A phenylalanine on a loop, next to a proline, was the most distinctive residue of the target site. Lysine and arginine lay close by, while the rest of the surface mixed asparagines, aliphatic side chains and several glutamates. The target was a putative restriction endonuclease domain-containing protein from Bacillota, possibly a single domain of it.

Target sequence: MTKDKPSKPDNRIKEQPVTYDDYARLPDDGIRYEINNGRLEAMTPGPNAVHQFVVQQIEHRMLQKCASDFIVISSPIDVILSETEVRQPDIVMIRRDRLSIITKRGIEGPPDLVVEVLSPFSAKRDRQQKLHAYAKYAIPEYWIVDVNNELLELYVLTKEQYTLQEVYFEDEPVVSKQIPCISFTMQEIIESIPELPNF

Starting minibinder, 87 residues: GEEVDIEIEAPDEIDPKDVEEFKEQLKEMIRNARNAKVPNELGFVLLDAAEVFDVFLATVEGAVVLDEQLRALLGEAIKNRIEELQQ

Computed backbone of the complex, before any changes:
Amino acid sequence: MTKDKPSKPDNRIKEQPVTYDDYARLPDDGIRYEINNGRLEAMTPGPNAVHQFVVQQIEHRMLQKCASDFIVISSPIDVILSETEVRQPDIVMIRRDRLSIITKRGIEGPPDLVVEVLSPFSAKRDRQQKLHAYAKYAIPEYWIVDVNNELLELYVLTKEQYTLQEVYFEDEPVVSKQIPCISFTMQEIIESIPELPNF
Amino acid sequence: GEEVDIEIEAPDEIDPKDVEEFKEQLKEMIRNARNAKVPNELGFVLLDAAEVFDVFLATVEGAVVLDEQLRALLGEAIKNRIEELQQ
């Protein structure tokens, strides 16, 4: 139950949004953070090995096919979309003619592509918040990779909102207008995961 | 009516009550996919599916063997509807 009915004088000092500079001055406590519309949010513990293997396999194919035209960077990296919006997506791609957004602080501006590989138990809220944030800051294309359902959702930015353009699964080649060099299938990604006897 | 009729093969060790609950959630997701009016409504179905599958796999022992059936049925419904909405 939220309580927003004042029963006392409303002379509170408004809580100010957390900025990147505020975050950068925090002592190192070993925890990674994002800034969500001015709210500092601790990231969950590191993802499991299958998640990391999938990130690695996608990144590998991006580098094989796209390195001449794009920079590929995977987490951890700060993507600073504004003073109050800082995210750490699993993979970003940035055209080589836009390298000026890569600075000592991280990536200061919208990548040409953001990829998130789903983690368990935080997917719904995290997906909805990230869909909104990435569209608000004009990232033109966004992928959600669902390892359990073995599919890839491709969203394109249309008038400041994402539209789901396609869902790829099995042997369907992923096709992207933003990243025309990309070429892989979800089948290839899933089949590349080694058998893990204790997983 | 929008009755969704599906068959699920489940190992004996999975509680039939859990199988029935999962079957009903899958039916609802398929129904929502078939009735989506714009592509982004399918995105919400996919979000729900990811959460349902994560919860189901975490709480029901042996549920992973149902995965292929679930992916085939829901994936087909979503893909067919995307194609319809693009025409």

The structures and binding effects described here, however reasonable, were computed rather than measured. Each mutant was built from and compared with the incumbent, the best design up to that point. All substitutions were in the binder, and all residues numbered above 100 belong to the target.

## Mutant 1: position 57

Changing L to E at position 57, in helix 2, gave a mutant predicted to bind far more weakly. L57 had no steady target contact, yet with glutamate the binder could not be placed reliably. Contacts did not explain this, although a charge near an interface can be costly if it loses access to water.

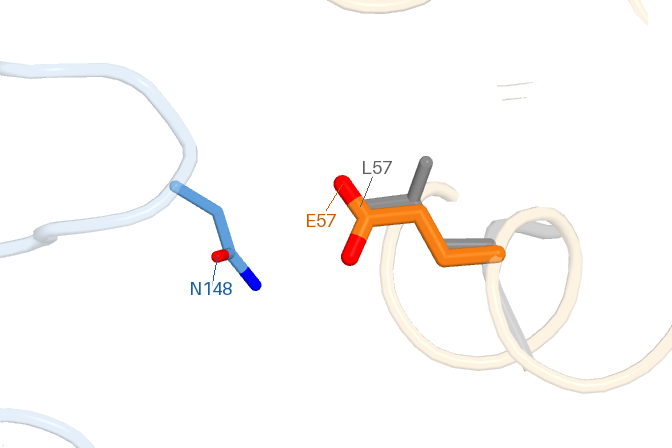
L to E at position 57 near target N148, overlaid on the incumbent's pose, with the old side chain gray, the new one orange and the target blue. These views use one predicted model apiece and draw its polar contacts as dashes; the text counts only contacts that most of the models share.

## Mutant 2: position 46

With L to Y at position 46, also in helix 2, the binder was predicted to bind much more weakly. Leucine had rested against target L151 and E153, whereas tyrosine yielded no convincing complex. The site probably suited a compact aliphatic group better than a long, rigid ring.

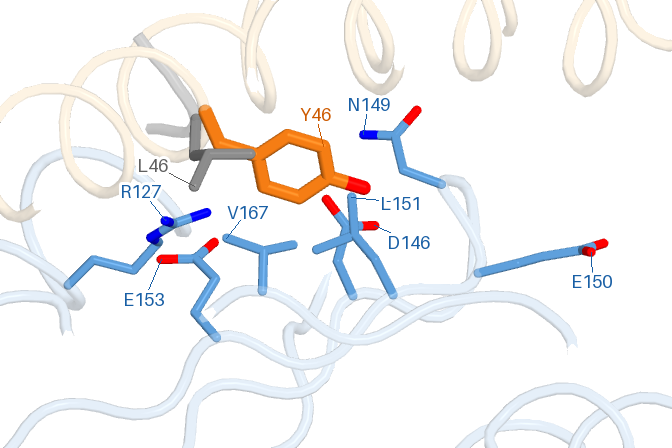
L to Y at position 46, overlaid among target R127, L151, E153 and V167.

## Mutant 3: positions 48, 51 and 54

Three substitutions in helix 2 came together: D to Y at position 48, E to M at position 51 and D to M at position 54. This mutant was predicted to bind more weakly. In the incumbent, D48 formed a salt bridge with target K124, E51 leaned on the same lysine, and D54 touched P120 and hydrogen-bonded to N148.

The mutant sat differently. Y48 grazed target T163 and L164, M51 met E166 and V167, and M54 met L151, V167 and F169. Trading three acids for largely nonpolar groups may have favored another patch, but the new contacts did not make a better interface.

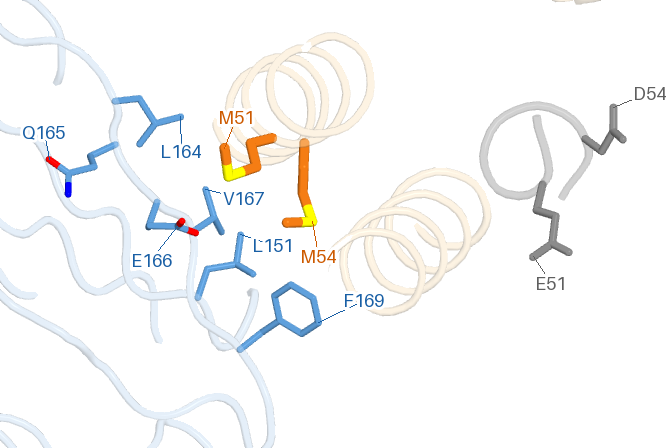
D to M at position 54 and E to M at position 51 near target L151, E166, V167 and F169, with the old binder laid onto the new pose.

## Mutant 4: position 54

The single substitution D to Q at position 54 left the binder predicted to bind far more weakly. No dependable arrangement replaced the one in which aspartate met target P120 and N148. Glutamine can also form hydrogen bonds, so aspartate's short reach or its charge probably mattered.

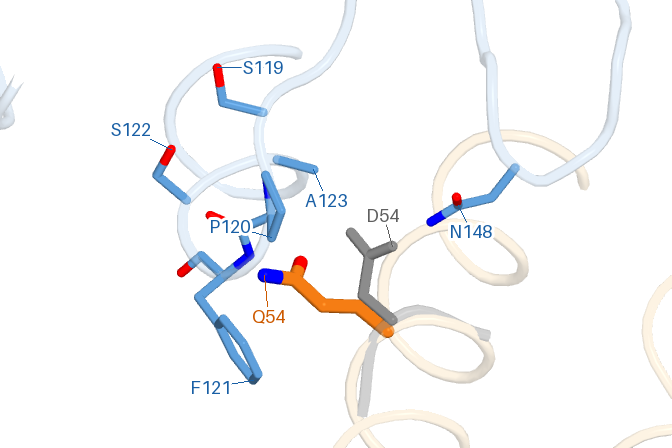
D to Q at position 54, overlaid beside target P120, F121 and N148.

## Mutant 5: position 50

A mutant carrying A to T at position 50, in helix 2, was predicted to bind much more weakly. Alanine only brushed target L118, D146 and N149, and with threonine the binder's placement became uncertain. A lightly touching residue may still have no room to grow.

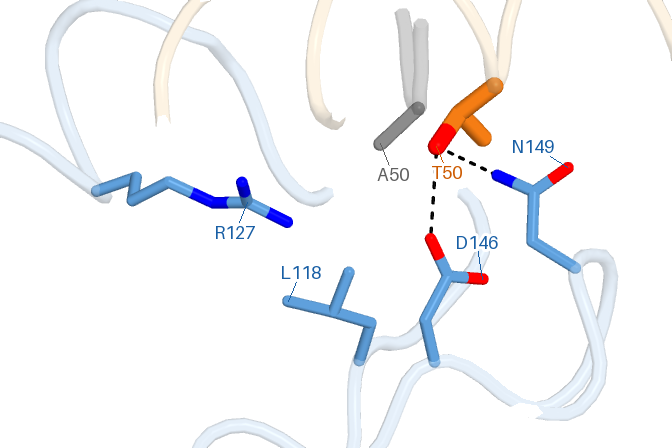
A to T at position 50, with target L118, R127, D146 and N149.

## Mutant 6: position 47

After L to F at position 47, in helix 2, the design was predicted to bind far more weakly. Leucine had lain against target R127, and the mutant found no trustworthy fit. Aromatic rings often pack well against arginine, so that contact offered no clear explanation.

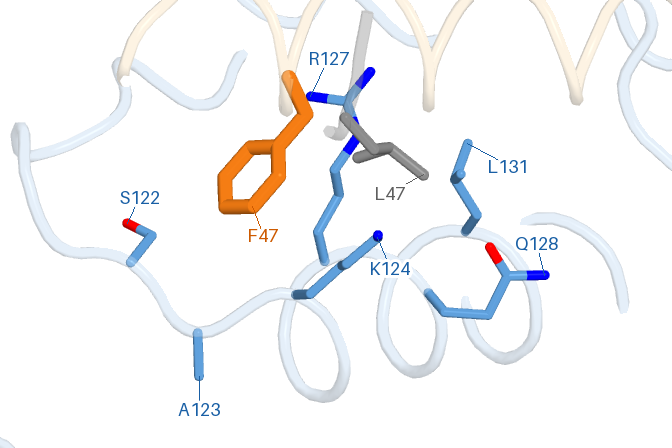
L to F at position 47, with target A123, K124, R127 and Q128.

## Mutant 7: positions 54, 58 and 82

This mutant combined D to L at position 54 and A to V at position 58, in helix 2, with I to L at position 82, in helix 3. It was predicted to bind much more weakly. D54 had engaged target P120 and N148, A58 had skimmed F121, and I82 had covered E166 and V167. The new complex was poorly defined. Leucine could not supply aspartate's hydrogen bond, a plausible cause that this combination did not isolate.

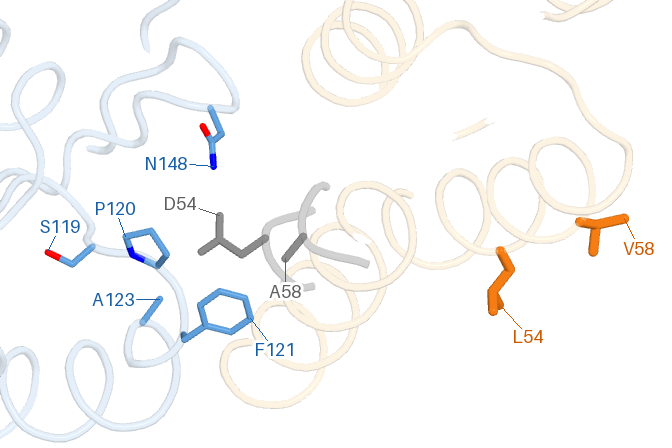
D to L at position 54 and A to V at position 58, overlaid near target P120, F121 and N148.

## Mutant 8: position 46

Substituting L to G at position 46 produced a design predicted to bind far more weakly. Without the side chain that met target L151 and E153, the binder had no settled placement. Glycine probably sacrificed packing and may also have loosened the helix.

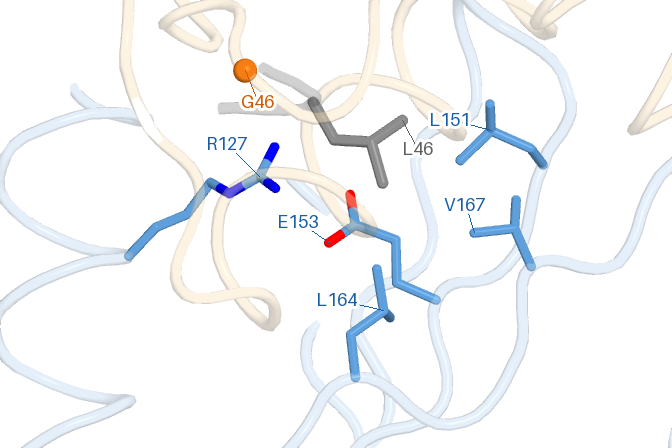
L to G at position 46, overlaid beside target L151, E153 and V167.

## Mutant 9: position 51

With E to I at position 51, the mutant was predicted to bind much more weakly. Glutamate had lain alongside target K124, while isoleucine gave no reliable complex. A flexible acid likely suited this basic neighborhood better than a branched hydrocarbon.

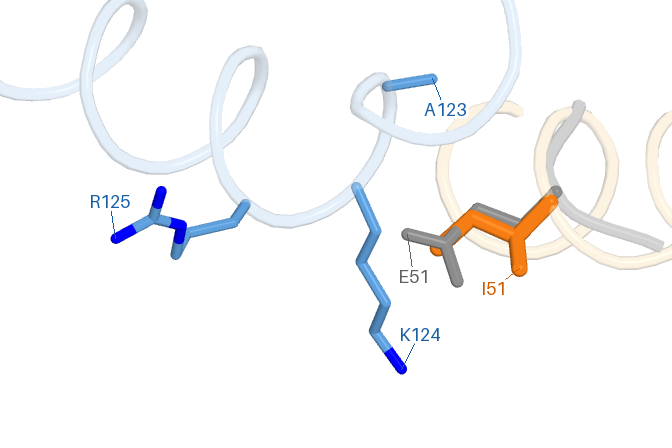
E to I at position 51, overlaid near target A123, K124 and R125.

## Mutant 10: positions 50, 58 and 71

Here A to L at position 50 and A to L at position 58 accompanied R to I at position 71, in helix 3. The result was predicted to bind far more weakly. Both alanines had made only glancing contacts, but R71 had packed against target N149 and E150, salt-bridged to E150 and hydrogen-bonded to the N148 backbone. The mutant could not be positioned with confidence. Crowding, the loss of arginine's polar bonds, or both could have been responsible.

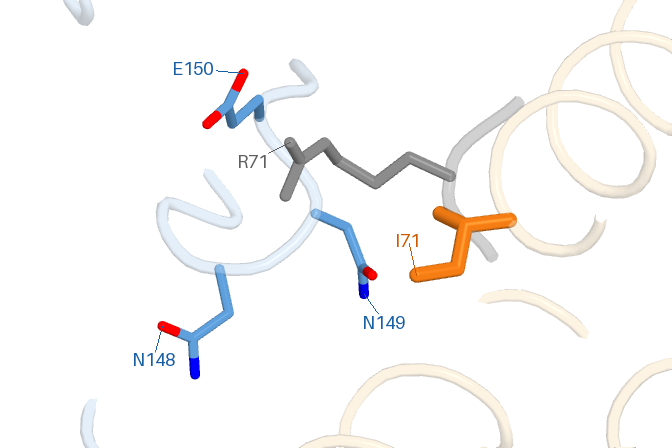
R to I at position 71, overlaid beside target N148, N149 and E150.

## Mutant 11: position 82

On its own, I to L at position 82 gave a binder predicted to bind more tightly, and it became the incumbent. Isoleucine had touched target E166 and V167. Leucine kept only E166, and binder R71 lost its hydrogen bond to the N148 backbone. These contacts did not account for the gain, though leucine's greater preference for helices may have helped.

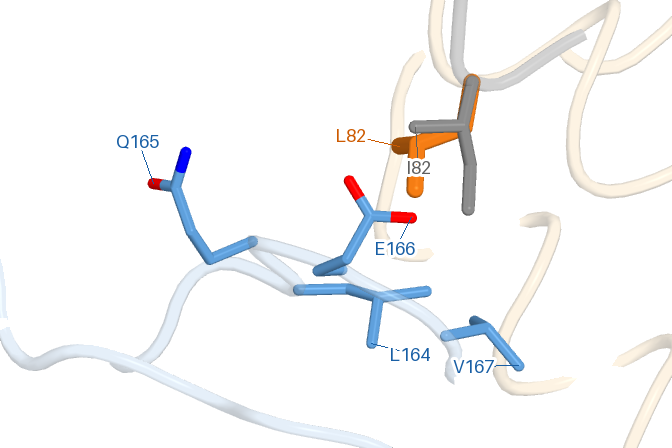
I to L at position 82, with target L164, Q165, E166 and V167.

## Mutant 12: position 46

The mutant with L to W at position 46 was predicted to bind far more weakly. In the incumbent, leucine contacted target L151, E153 and V167. Tryptophan kept L151 and reached N149, adding a backbone hydrogen bond there.

Elsewhere, binder F44 met target K124 and R71 regained its bond to N148, but D54 lost its hold on P120 and F121, and binder E68 came near the like-charged E170. The large ring seemed to disturb more than its new contacts repaid.

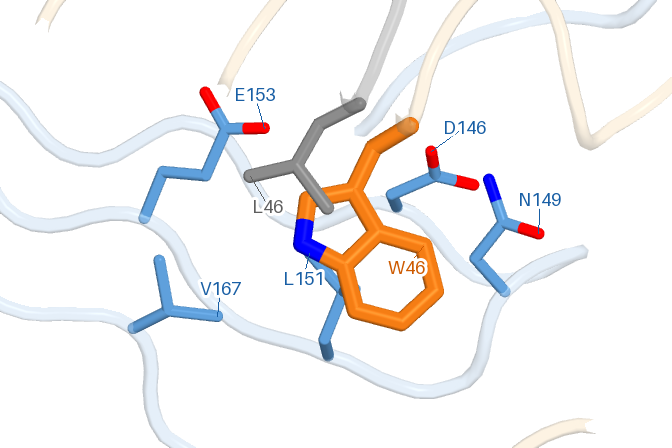
L to W at position 46, with target N149, L151, E153 and V167.

## Mutant 13: positions 53, 79 and 82

Combining F to D at position 53, in helix 2, with K to V at position 79 and L to V at position 82, in helix 3, made a design predicted to bind much more weakly. F53 had rested on target N149, and L82 on E166. K79 had formed salt bridges with E166 and E172, bonded to the V167 backbone and lain against F169. No credible binding mode remained. Losing lysine at this acidic patch was a likely cost, though inseparable from the other substitutions.

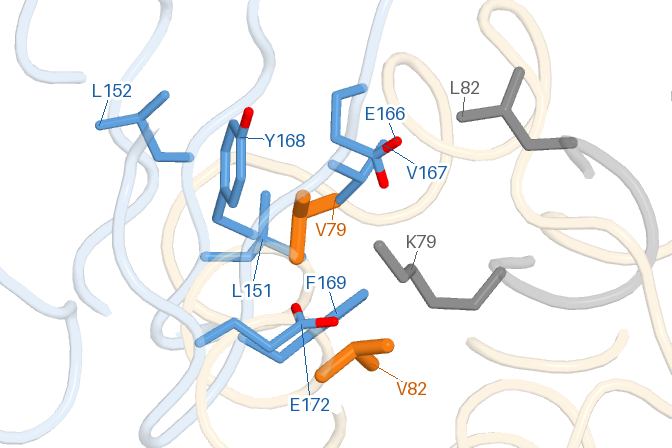
K to V at position 79 and L to V at position 82, overlaid near target E166, V167, F169 and E172.

## Mutant 14: position 54

With D to M at position 54 as its only substitution, the binder was predicted to bind far more weakly. The incumbent's aspartate touched target P120 and F121 and hydrogen-bonded to N148 and the F121 backbone. Methionine left the placement unresolved. As with glutamine and leucine, it apparently could not stand in for a short carboxylate.

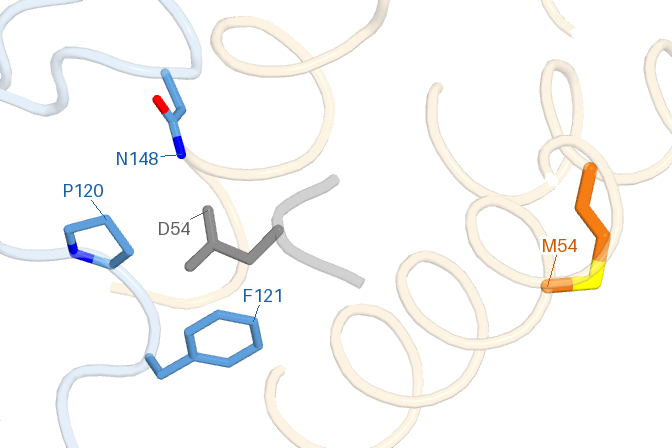
D to M at position 54, overlaid beside target P120, F121 and N148.

## Mutant 15: position 44

Changing F to E at position 44, in helix 2, yielded a mutant predicted to bind more tightly, and E44 was carried forward with L82. Phenylalanine had packed against target Q128, which glutamate scarcely reached. Binder R71 recovered its bond to the N148 backbone, and binder E76 met F169 while nearing the like-charged E170. Binder P39, L46 and R71 each lost some packing. An acid may have suited the nearby target K124 and R127, but E44 formed no salt bridge in this model.

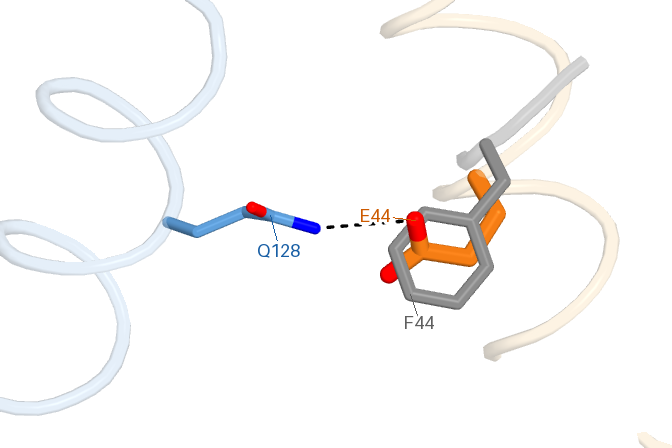
F to E at position 44, with target Q128.

## Mutant 16: positions 47, 53 and 67

This mutant joined L to F at position 47 and F to S at position 53 with D to I at position 67, in helix 3. It was predicted to bind more tightly, and all three were kept. L47 had contacted target K124, R127 and Q128, whereas F47 spread across S122, A123, K124 and R127. S53 replaced packing against N149 with a hydrogen bond. I67 lightly touched N148 and N149, where aspartate had made no lasting contact.

Binder G43 gained a backbone hydrogen bond to target R127, and P39 and L46 recovered packing. In exchange, E51 lost a salt bridge to K124, R71 its bond to N148, and E76 its contact with F169. Since F47 alone had fared badly in an earlier incumbent, its effect apparently depended on the surrounding sequence, and no single substitution could take the credit.

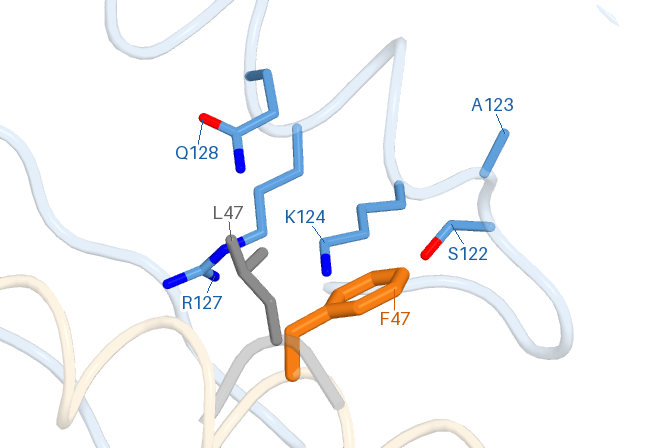
L to F at position 47, with target S122, A123, K124, R127 and Q128.

## What the predictions favored

Mutant 16 was the best design overall and was predicted to bind far more tightly than the start. It carried E44, F47, S53, I67 and L82.

Final sequence: GEEVDIEIEAPDEIDPKDVEEFKEQLKEMIRNARNAKVPNELGEVLFDAAEVSDVFLATVEGAVVLIEQLRALLGEAIKNRLEELQQ

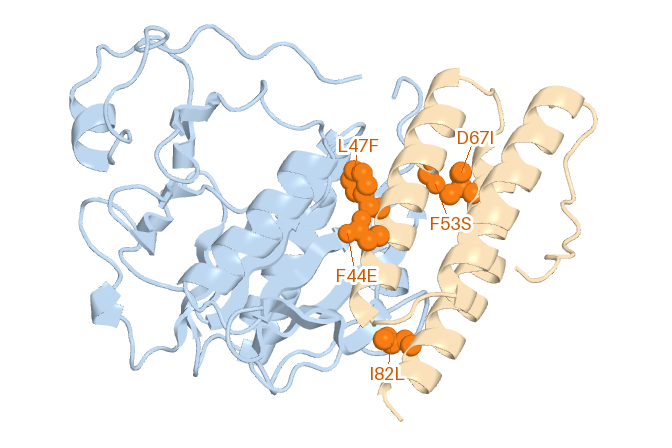
The whole final complex, with the target pale blue, the binder pale orange and the side chains that differ from the start as orange spheres.

Helices 2 and 3 carried the modelled interface. On helix 2, the predictions favored a medium aliphatic side chain at position 46 against target L151, E153 and V167, and a short acid at 54 between N148 and the F121 loop. They also favored keeping alanine at 50, glutamate at 51 and leucine at 57. Glutamate was preferred at 44, where it formed a salt bridge with target K124 in the final complex. An aromatic ring at 47, a small hydrogen-bonding group at 53 and isoleucine at 67 were supported only as a set.

On helix 3, leucine was favored over isoleucine at 82, and the long basic side chains of R71 and K79 paired with target glutamates, although neither was replaced alone. Binder N40 and Q86 hydrogen-bonded to the target backbone but were never varied.

The predictions argued against glycine or large aromatics at 46, added bulk at 50, an acid at 57, replacing the aspartate at 54, and trading the interface's charged residues for hydrophobic ones.